Side-chain swaps in a minibinder against a Streptococcus minor capsid protein

The target was the minor capsid protein from Streptococcus, or possibly one domain of it, with the sequence: MIDKRMLVDTAIIKKRIGIDEWGKETFGGDLYIDPCRFDESTSHVQSQKSGKSKNRTDQFAGVLYIDTDYCNFEIDRSYIDGKLIVDNQEYIIVKIIPNRHPISKRILTYEIEVI

The starting design was a 65-residue minibinder with the sequence: SLVERVIDEYEKGRSAERIAKILRDYGPKKAAMDAAVEIFHIGTERIKDKESLFRTFVEVLQLLQ

Modelled complex:
Amino acid sequence: MIDKRMLVDTAIIKKRIGIDEWGKETFGGDLYIDPCRFDESTSHVQSQKSGKSKNRTDQFAGVLYIDTDYCNFEIDRSYIDGKLIVDNQEYIIVKIIPNRHPISKRILTYEIEVI
Amino acid sequence: SLVERVIDEYEKGRSAERIAKILRDYGPKKAAMDAAVEIFHIGTERIKDKESLFRTFVEVLQLLQ
């Protein structure tokens, strides 16, 4: 369990559910995540300022950290290619890492990597 | 000060176990945990790699419980 005082963000995660009549992707299955923590990648921030790609680690814009003690939902692979909204910015979900208790196997946290 | 000592130790690459030991020696469990949170937030204003700082201090607080 992460101390709530370290979790200062609020986020929305949406699943990609289809394509509308105009060929645009549609999203739904909203998860409202309060509290959480979003950290921008150091490589991403530097790349935005310089316009240069640095190395393999610069393919991620940031990571969202979720503690399941505060959020009672399950985030599975169906949210990959979905949308993360945090700090009035939108990101694409590319990886979902569940961290499990070694004995009970209960998911303790999610780490969600975005671009 | 305790804040500067812990930030220095973190920047020197000290483990969460070492940082937790410094904080446990500071005072009772609640005071140590409160200090860890305060130092974490001060660190987020000074330290560039916020992801590493966050992961380290999550572990520090877990060790203090």
């Amino acid at each position: 369990m992460i101390d709530k005082r370290m979790l200062v963000d609020t986020a929305i995660i949406k699943k990609r559910i289809g394509i509308d009549e105009w060929g645009k992707e549609t999203f739904g299955g909203d998860l409202y995540i309060d509290p959480c923590r979003f950290d921008e990648s150091t490589s991403h921030v530097q790349s935005q300022k310089s316009g240069k790609s640095k190395n393999r680690t610069d393919q991620f814009a940031g990571v969202l950290y979720i503690d399941t003690d505060y959020c009672n939902f399950e985030i599975d692979r169906s949210y990959i290619d979905g949308k993360l909204i945090v700090d009035n910015q939108e990101y694409i979900i590319v990886k979902i890492i569940p961290n499990r208790h070694p004995i009970s196997k209960r998911i303790l946290t999610y780490e969600i990597e975005v671009i | 000060s305790l804040v500067e000592r812990v930030i220095d130790e973190y920047e020197k690459g000290r483990s969460a176990e070492r940082i937790a030991k410094i904080l446990r020696d500071y005072g009772p469990k609640k005071a140590a945990m409160d200090a860890a949170v305060e130092i974490f937030h001060i660190g987020t204003e000074r330290i560039k790699d916020k992801e590493s700082l966050f992961r380290t201090f999550v572990e520090v607080l877990q060790l203090l419980q």

Every structure and binding effect described here was a computational prediction rather than a measurement.

When F to L at position 40 and L to N at position 61 were introduced into the binder, its predicted binding improved. In helix 3, L40 still lay against target M6 but no longer reached target R37. In helix 4, L61 had only rested on M6, whereas N61 also touched target I2 and hydrogen-bonded to the backbone of target M1 and D3. An amide plausibly suited this exposed backbone, although neither swap was isolated here. The mutant became the working design.

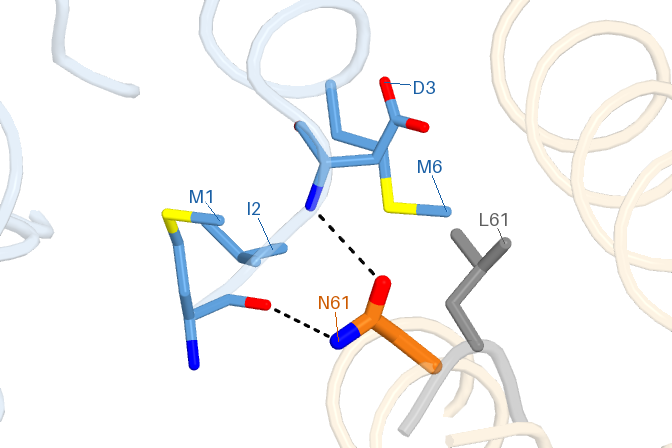
L to N at position 61 beside target M1, I2, D3 and M6, with the old side chain gray, the new one orange and target residues blue. These views use one predicted model apiece and draw its polar contacts as dashes; the description keeps to bonds found in a majority of the models.

The effect of K to R at position 48 with K to P at position 50 was a large reduction in predicted binding. Binder K48 had grazed target T42 and K50 had lain against target D39, but the mutant could not be placed reliably. Proline removed a positive charge beside an aspartate and may have disturbed helix 4.

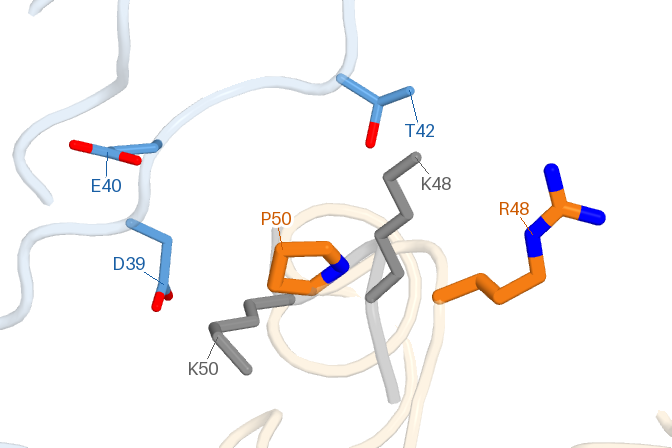
K to R at position 48 and K to P at position 50, overlaid on the earlier pose near target D39, E40 and T42.

The binder with H to L at position 41, K to R at position 50 and N to A at position 61 was a far weaker predicted hit than the working design. No dependable complex emerged. Leucine and alanine side chains could not replace the hydrogen bonds from H41 and N61 to the target backbone, at R5 and at M1 and D3 respectively, which may explain the loss.

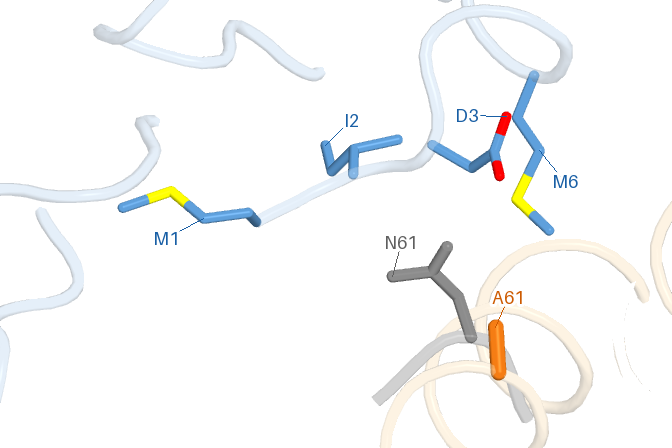
N to A at position 61 beside target M1, I2, D3 and M6.

With R to E at position 55, the modelled binder appeared to hold the target far less tightly, and its placement became uncertain. R55 had formed a salt bridge with target E111, so reversing the charge probably turned an attraction into a repulsion.

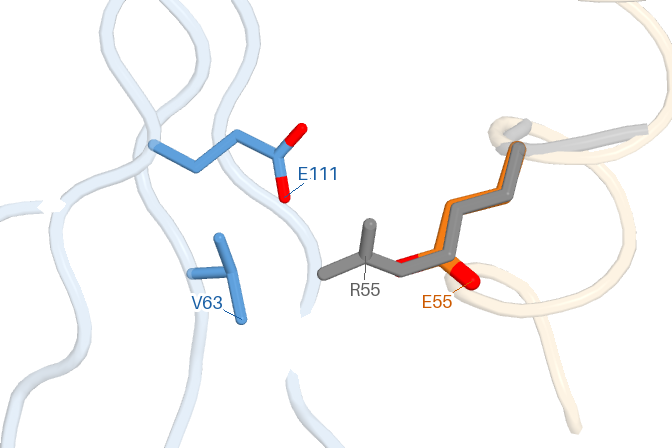
R to E at position 55, overlaid on the earlier pose near target V63 and E111.

For V to Q at position 37, the prediction pointed to a large loss in affinity. Binder V37 had nestled among target D3, R5 and M6, whereas the mutant found no settled position. The longer, polar glutamine probably fitted poorly in a space suited to a compact hydrophobic group.

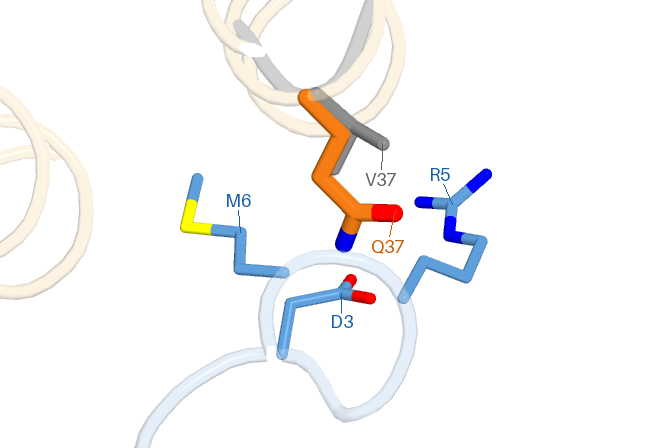
V to Q at position 37, overlaid on the earlier pose near target D3, R5 and M6.

Predicted affinity after V to Q at position 37, F to K at position 54 and V to F at position 58 was greatly reduced, with no trustworthy arrangement of the chains. F54 had contacted target I2, R37 and Y65, and V58 had touched I2 and Y65. Charge and extra bulk may have disrupted this patch, but the swap at position 37 had already been very damaging alone.

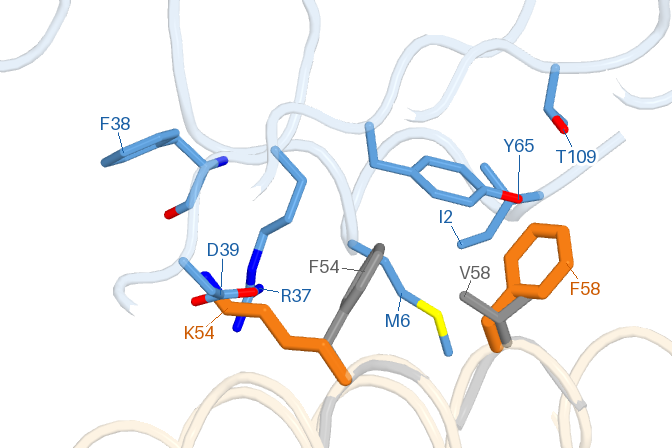
F to K at position 54 and V to F at position 58, overlaid on the earlier pose near target I2, M6, R37 and Y65.

When H to W at position 41 and F to M at position 54 were introduced, computed binding weakened sharply and the complex became ill-defined. Tryptophan may have been too large to preserve the hydrogen bond to the backbone of target R5, while methionine lacked the flat ring that had rested against target I2, R37 and Y65.

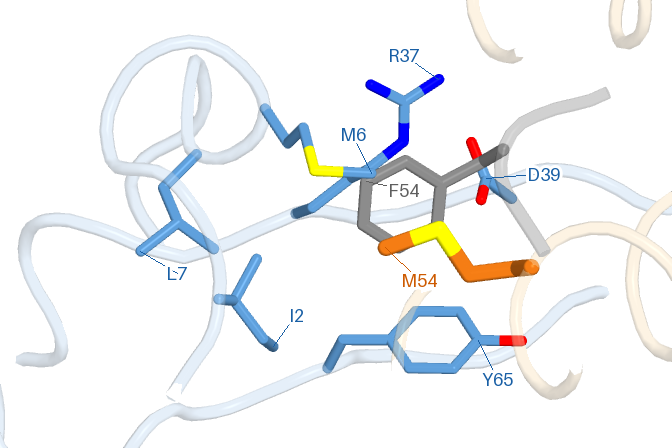
F to M at position 54 beside target I2, M6, R37 and Y65.

The effect of L to F at position 40, K to P at position 50 and V to T at position 58, judged against the working design, was a steep fall in predicted binding. The old residues had touched target M6, D39, and I2 and Y65, respectively; the new contacts could not be established. A proline in a helix and a hydroxyl in a hydrophobic patch were both plausible liabilities.

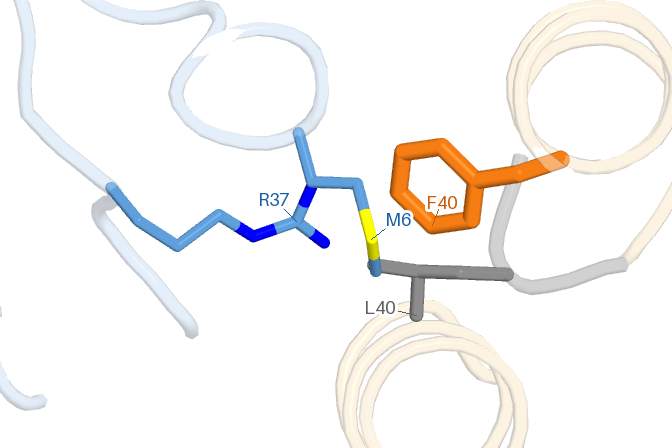
L to F at position 40 beside target M6 and R37.

The binder with E to R at position 51 and N to L at position 61 was predicted to be a comparable hit to the working design. E51 had touched target V63, whereas R51 lay against Y65 and formed salt bridges with E111 and E113. L61 touched target D3 and M6 but gave up the backbone hydrogen bonds. A gain and a loss may have cancelled, and the mutant was not retained.

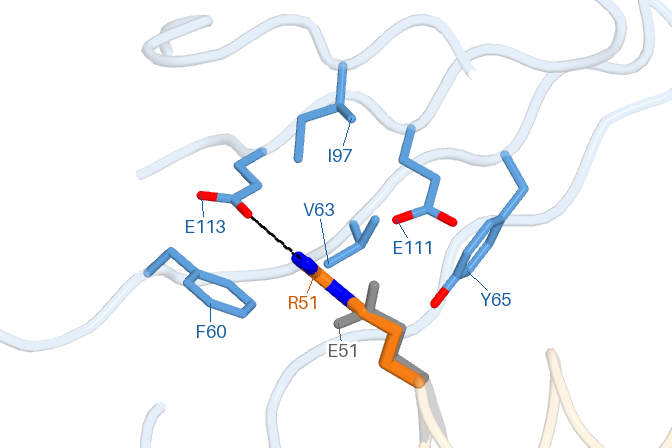
E to R at position 51 near target V63, Y65, E111 and E113, with the old binder overlaid on the new pose.

With K to Q at position 50 and F to K at position 57, the binder appeared in the prediction to bind much less tightly, and no clear docking emerged. Glutamine removed the charge beside target D39. F57 had only brushed target M6, so any harm from its replacement may have come through the binder's own fold.

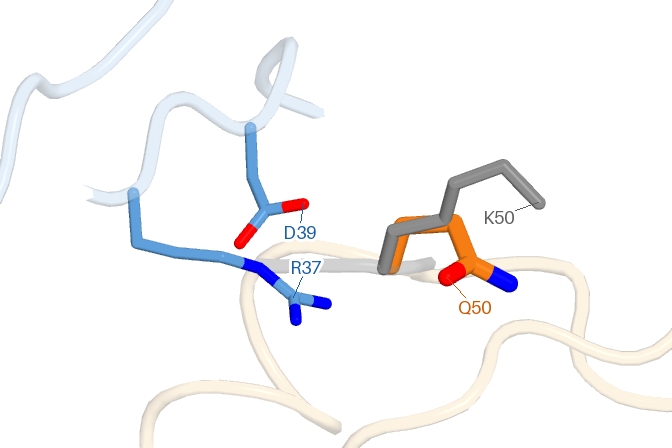
K to Q at position 50, overlaid on the earlier pose near target R37 and D39.

For E to R at position 51 alone, the prediction indicated a gain in affinity. R51 kept the contact with target V63 and added salt bridges to target E111 and E113, replacing a negative charge near an acidic patch with a complementary one. The result also implied that leucine at position 61 had earlier offset this benefit. This mutant became the working design.

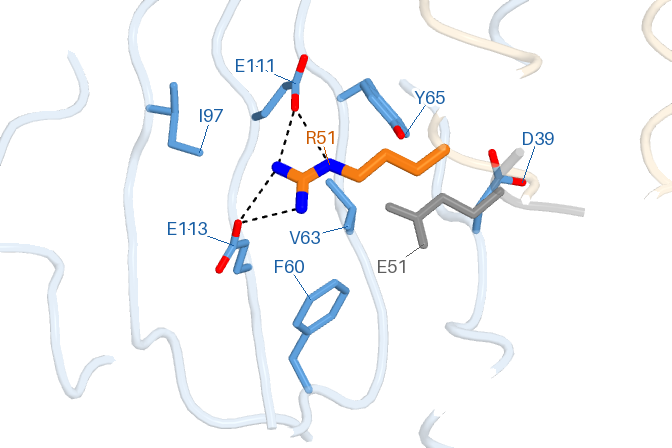
E to R at position 51 beside target V63, Y65, E111 and E113.

Computed affinity after H to L at position 41, K to P at position 50 and N to L at position 61 was greatly reduced. The mutant could not be positioned with any certainty, perhaps because it lacked both the side chains that had hydrogen-bonded to the target's N-terminal backbone and the lysine beside target D39.

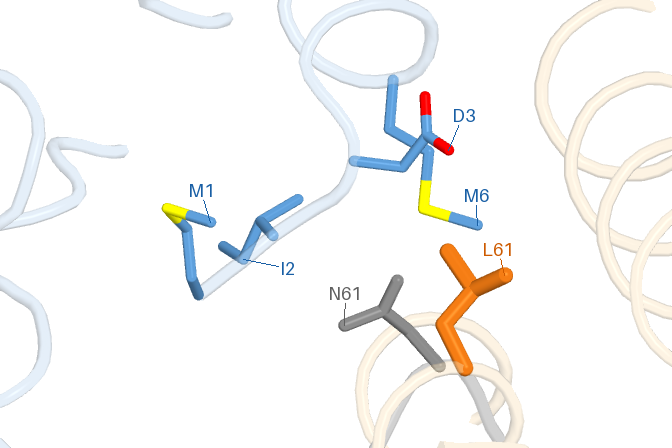
N to L at position 61, overlaid on the earlier pose near target M1, I2, D3 and M6.

When L to F at position 40, H to F at position 41 and R to K at position 55 were introduced, predicted binding weakened greatly. F40 touched target M6 and R37, as leucine had in the working design, and K55 kept the salt bridge to target E111 while touching Y65. F41 lay against target R5, M6 and V8 but lost the backbone hydrogen bond, and the bond from binder T44 to target R37 also disappeared. Added packing apparently did not make up for these polar contacts.

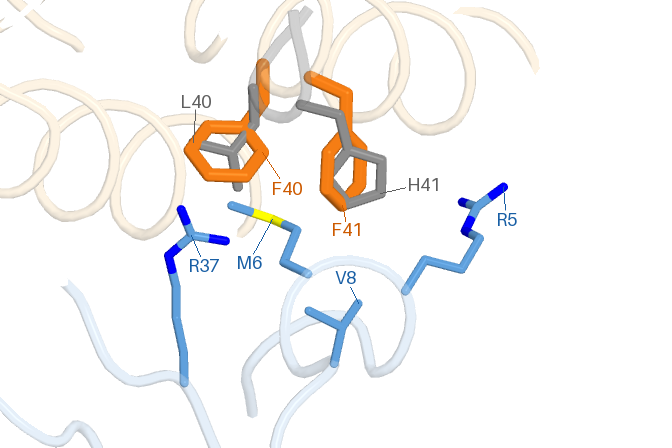
H to F at position 41 and L to F at position 40 beside target R5, M6, V8 and R37.

The effect of S to D at position 15, A to E at position 31 and G to A at position 43 was an improvement in predicted binding. None of these positions touched the target consistently before or after, so the contacts offered no explanation. Alanine favors helices more than glycine does and may have steadied helix 3, but no swap was tested separately. All three entered the working design.

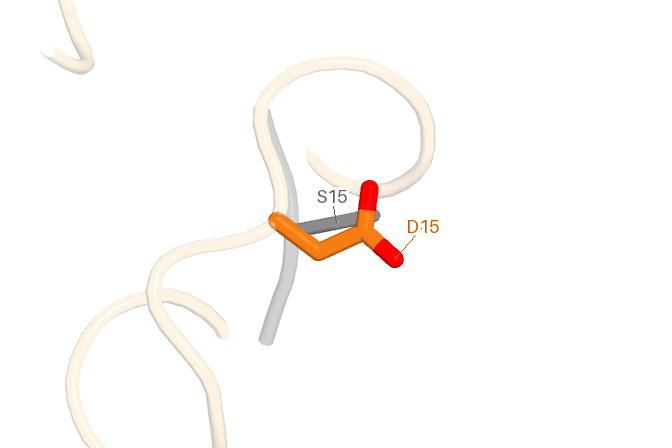
S to D at position 15, with no target residue near enough to be drawn.

The binder with L to F at position 40 alone was a weaker predicted hit than the working design. The ring kept target M6 and added R37, but binder T44 lost its hydrogen bond to R37, and N61 lost its bond to target M1 and its contact with M6. The larger side chain seemed to gain packing at the expense of other contacts.

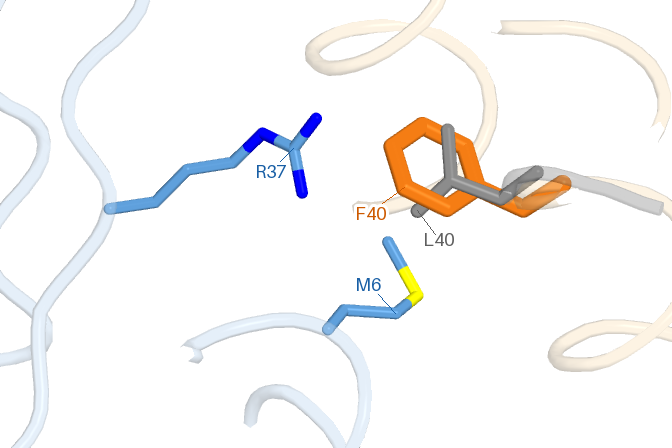
L to F at position 40 beside target M6 and R37.

With M to E at position 33, H to F at position 41 and T to E at position 44, the modelled binder appeared to bind far less tightly. E44 exchanged a hydrogen bond to target R37 for a salt bridge, but E33 left target D3 and only skimmed R5. F41 again traded its backbone hydrogen bond for packing, and binder Q65 took over from N61 at target M1. The new salt bridge evidently did not offset the other changes.

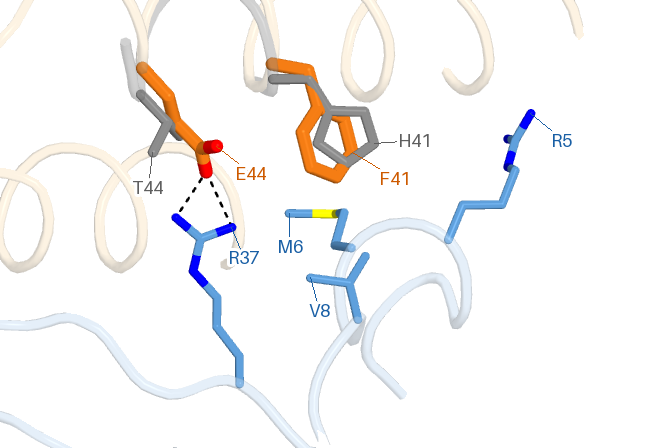
H to F at position 41 and T to E at position 44 beside target R5, M6, V8 and R37.

For V to N at position 37 with K to N at position 50, the prediction was a large loss in affinity, without a reliable complex. The old residues had contacted target D3, R5 and M6, and target D39, respectively. As with glutamine, a polar amide may have been unsuitable at position 37, although the lost lysine could also have contributed.

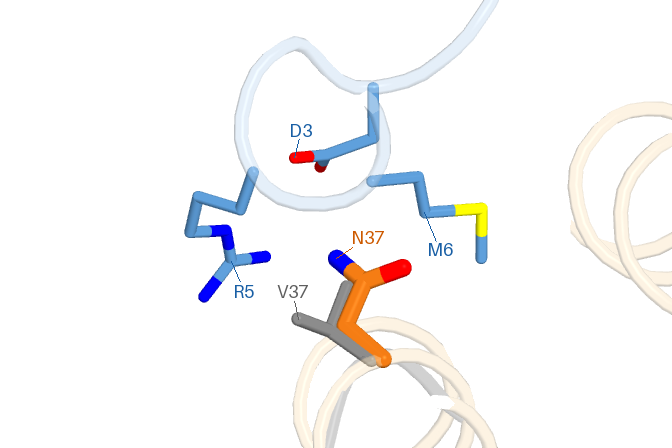
V to N at position 37, overlaid on the earlier pose near target D3, R5 and M6.

Expected affinity after F to W at position 54, N to M at position 61 and Q to L at position 62 was much reduced, and the binding mode was unresolved. Tryptophan may have crowded the site between target M6, R37 and Y65, and methionine could not reproduce the hydrogen bonds of N61. Q62 had made no lasting contact with the target.

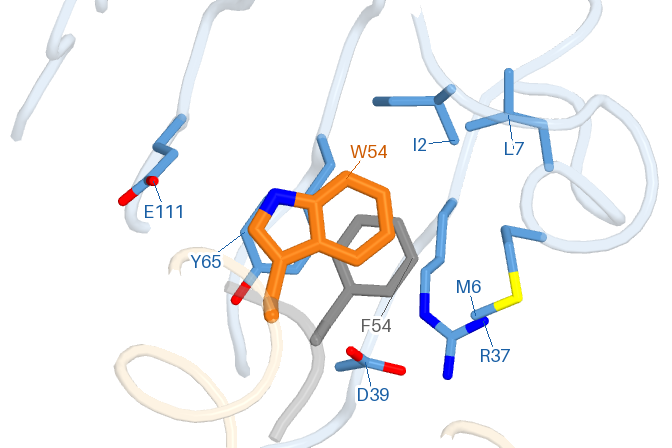
F to W at position 54 beside target I2, M6, R37 and Y65.

When R to K at position 51 was introduced, predicted binding weakened sharply. Lysine kept target V63 and the salt bridge to E113, but the bridge to E111 and a backbone hydrogen bond with Y65 were lost. Positive charge alone seemed insufficient, probably because the broad guanidinium group of arginine could span both glutamates.

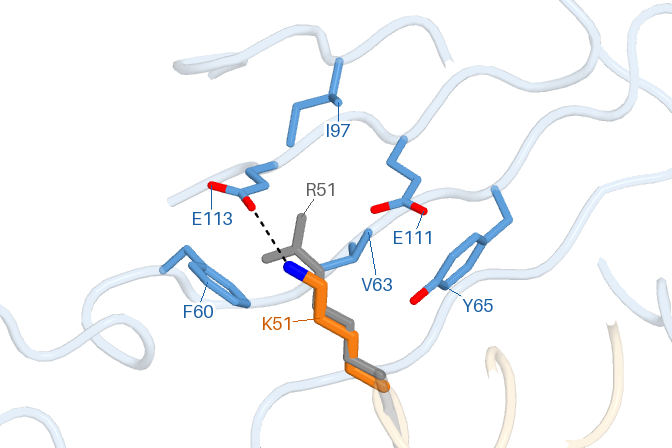
R to K at position 51 beside target V63, Y65, E111 and E113.

The best design overall carried D15, E31, L40, A43, R51 and N61 and was predicted to bind far better than the start, with a confidently modelled interface. Its sequence was: SLVERVIDEYEKGRDAERIAKILRDYGPKKEAMDAAVEILHIATERIKDKRSLFRTFVEVNQLLQ

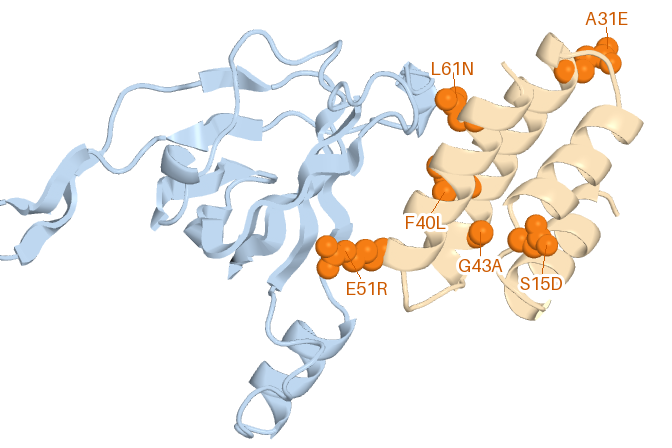
The final complex, with the target pale blue, the binder pale orange and side chains differing from the start as orange spheres.

The predictions favored an interface carried by binder helices 3 and 4. At the target's N-terminal segment, they preferred side chains able to hydrogen-bond to backbone, namely H41 and N61, alongside a salt bridge from binder D34 to target R5. Binder M33, V37, L40, F54 and V58 supplied hydrophobic packing around target M6, with leucine preferred to phenylalanine at position 40, while T44 hydrogen-bonded to target R37. The target's acidic residues were best met by positive side chains: arginine specifically at position 51 for E111 and E113, R55 for E111, and possibly K50 beside D39.

The predictions most directly disfavored glutamate at position 55, lysine or glutamate at 51, glutamine at 37, phenylalanine at 40 and leucine at 61. Hydrophobic replacements at 41, proline at 50 and changes to F54 or V58 also appeared best avoided, although these were seen only in combination with other swaps.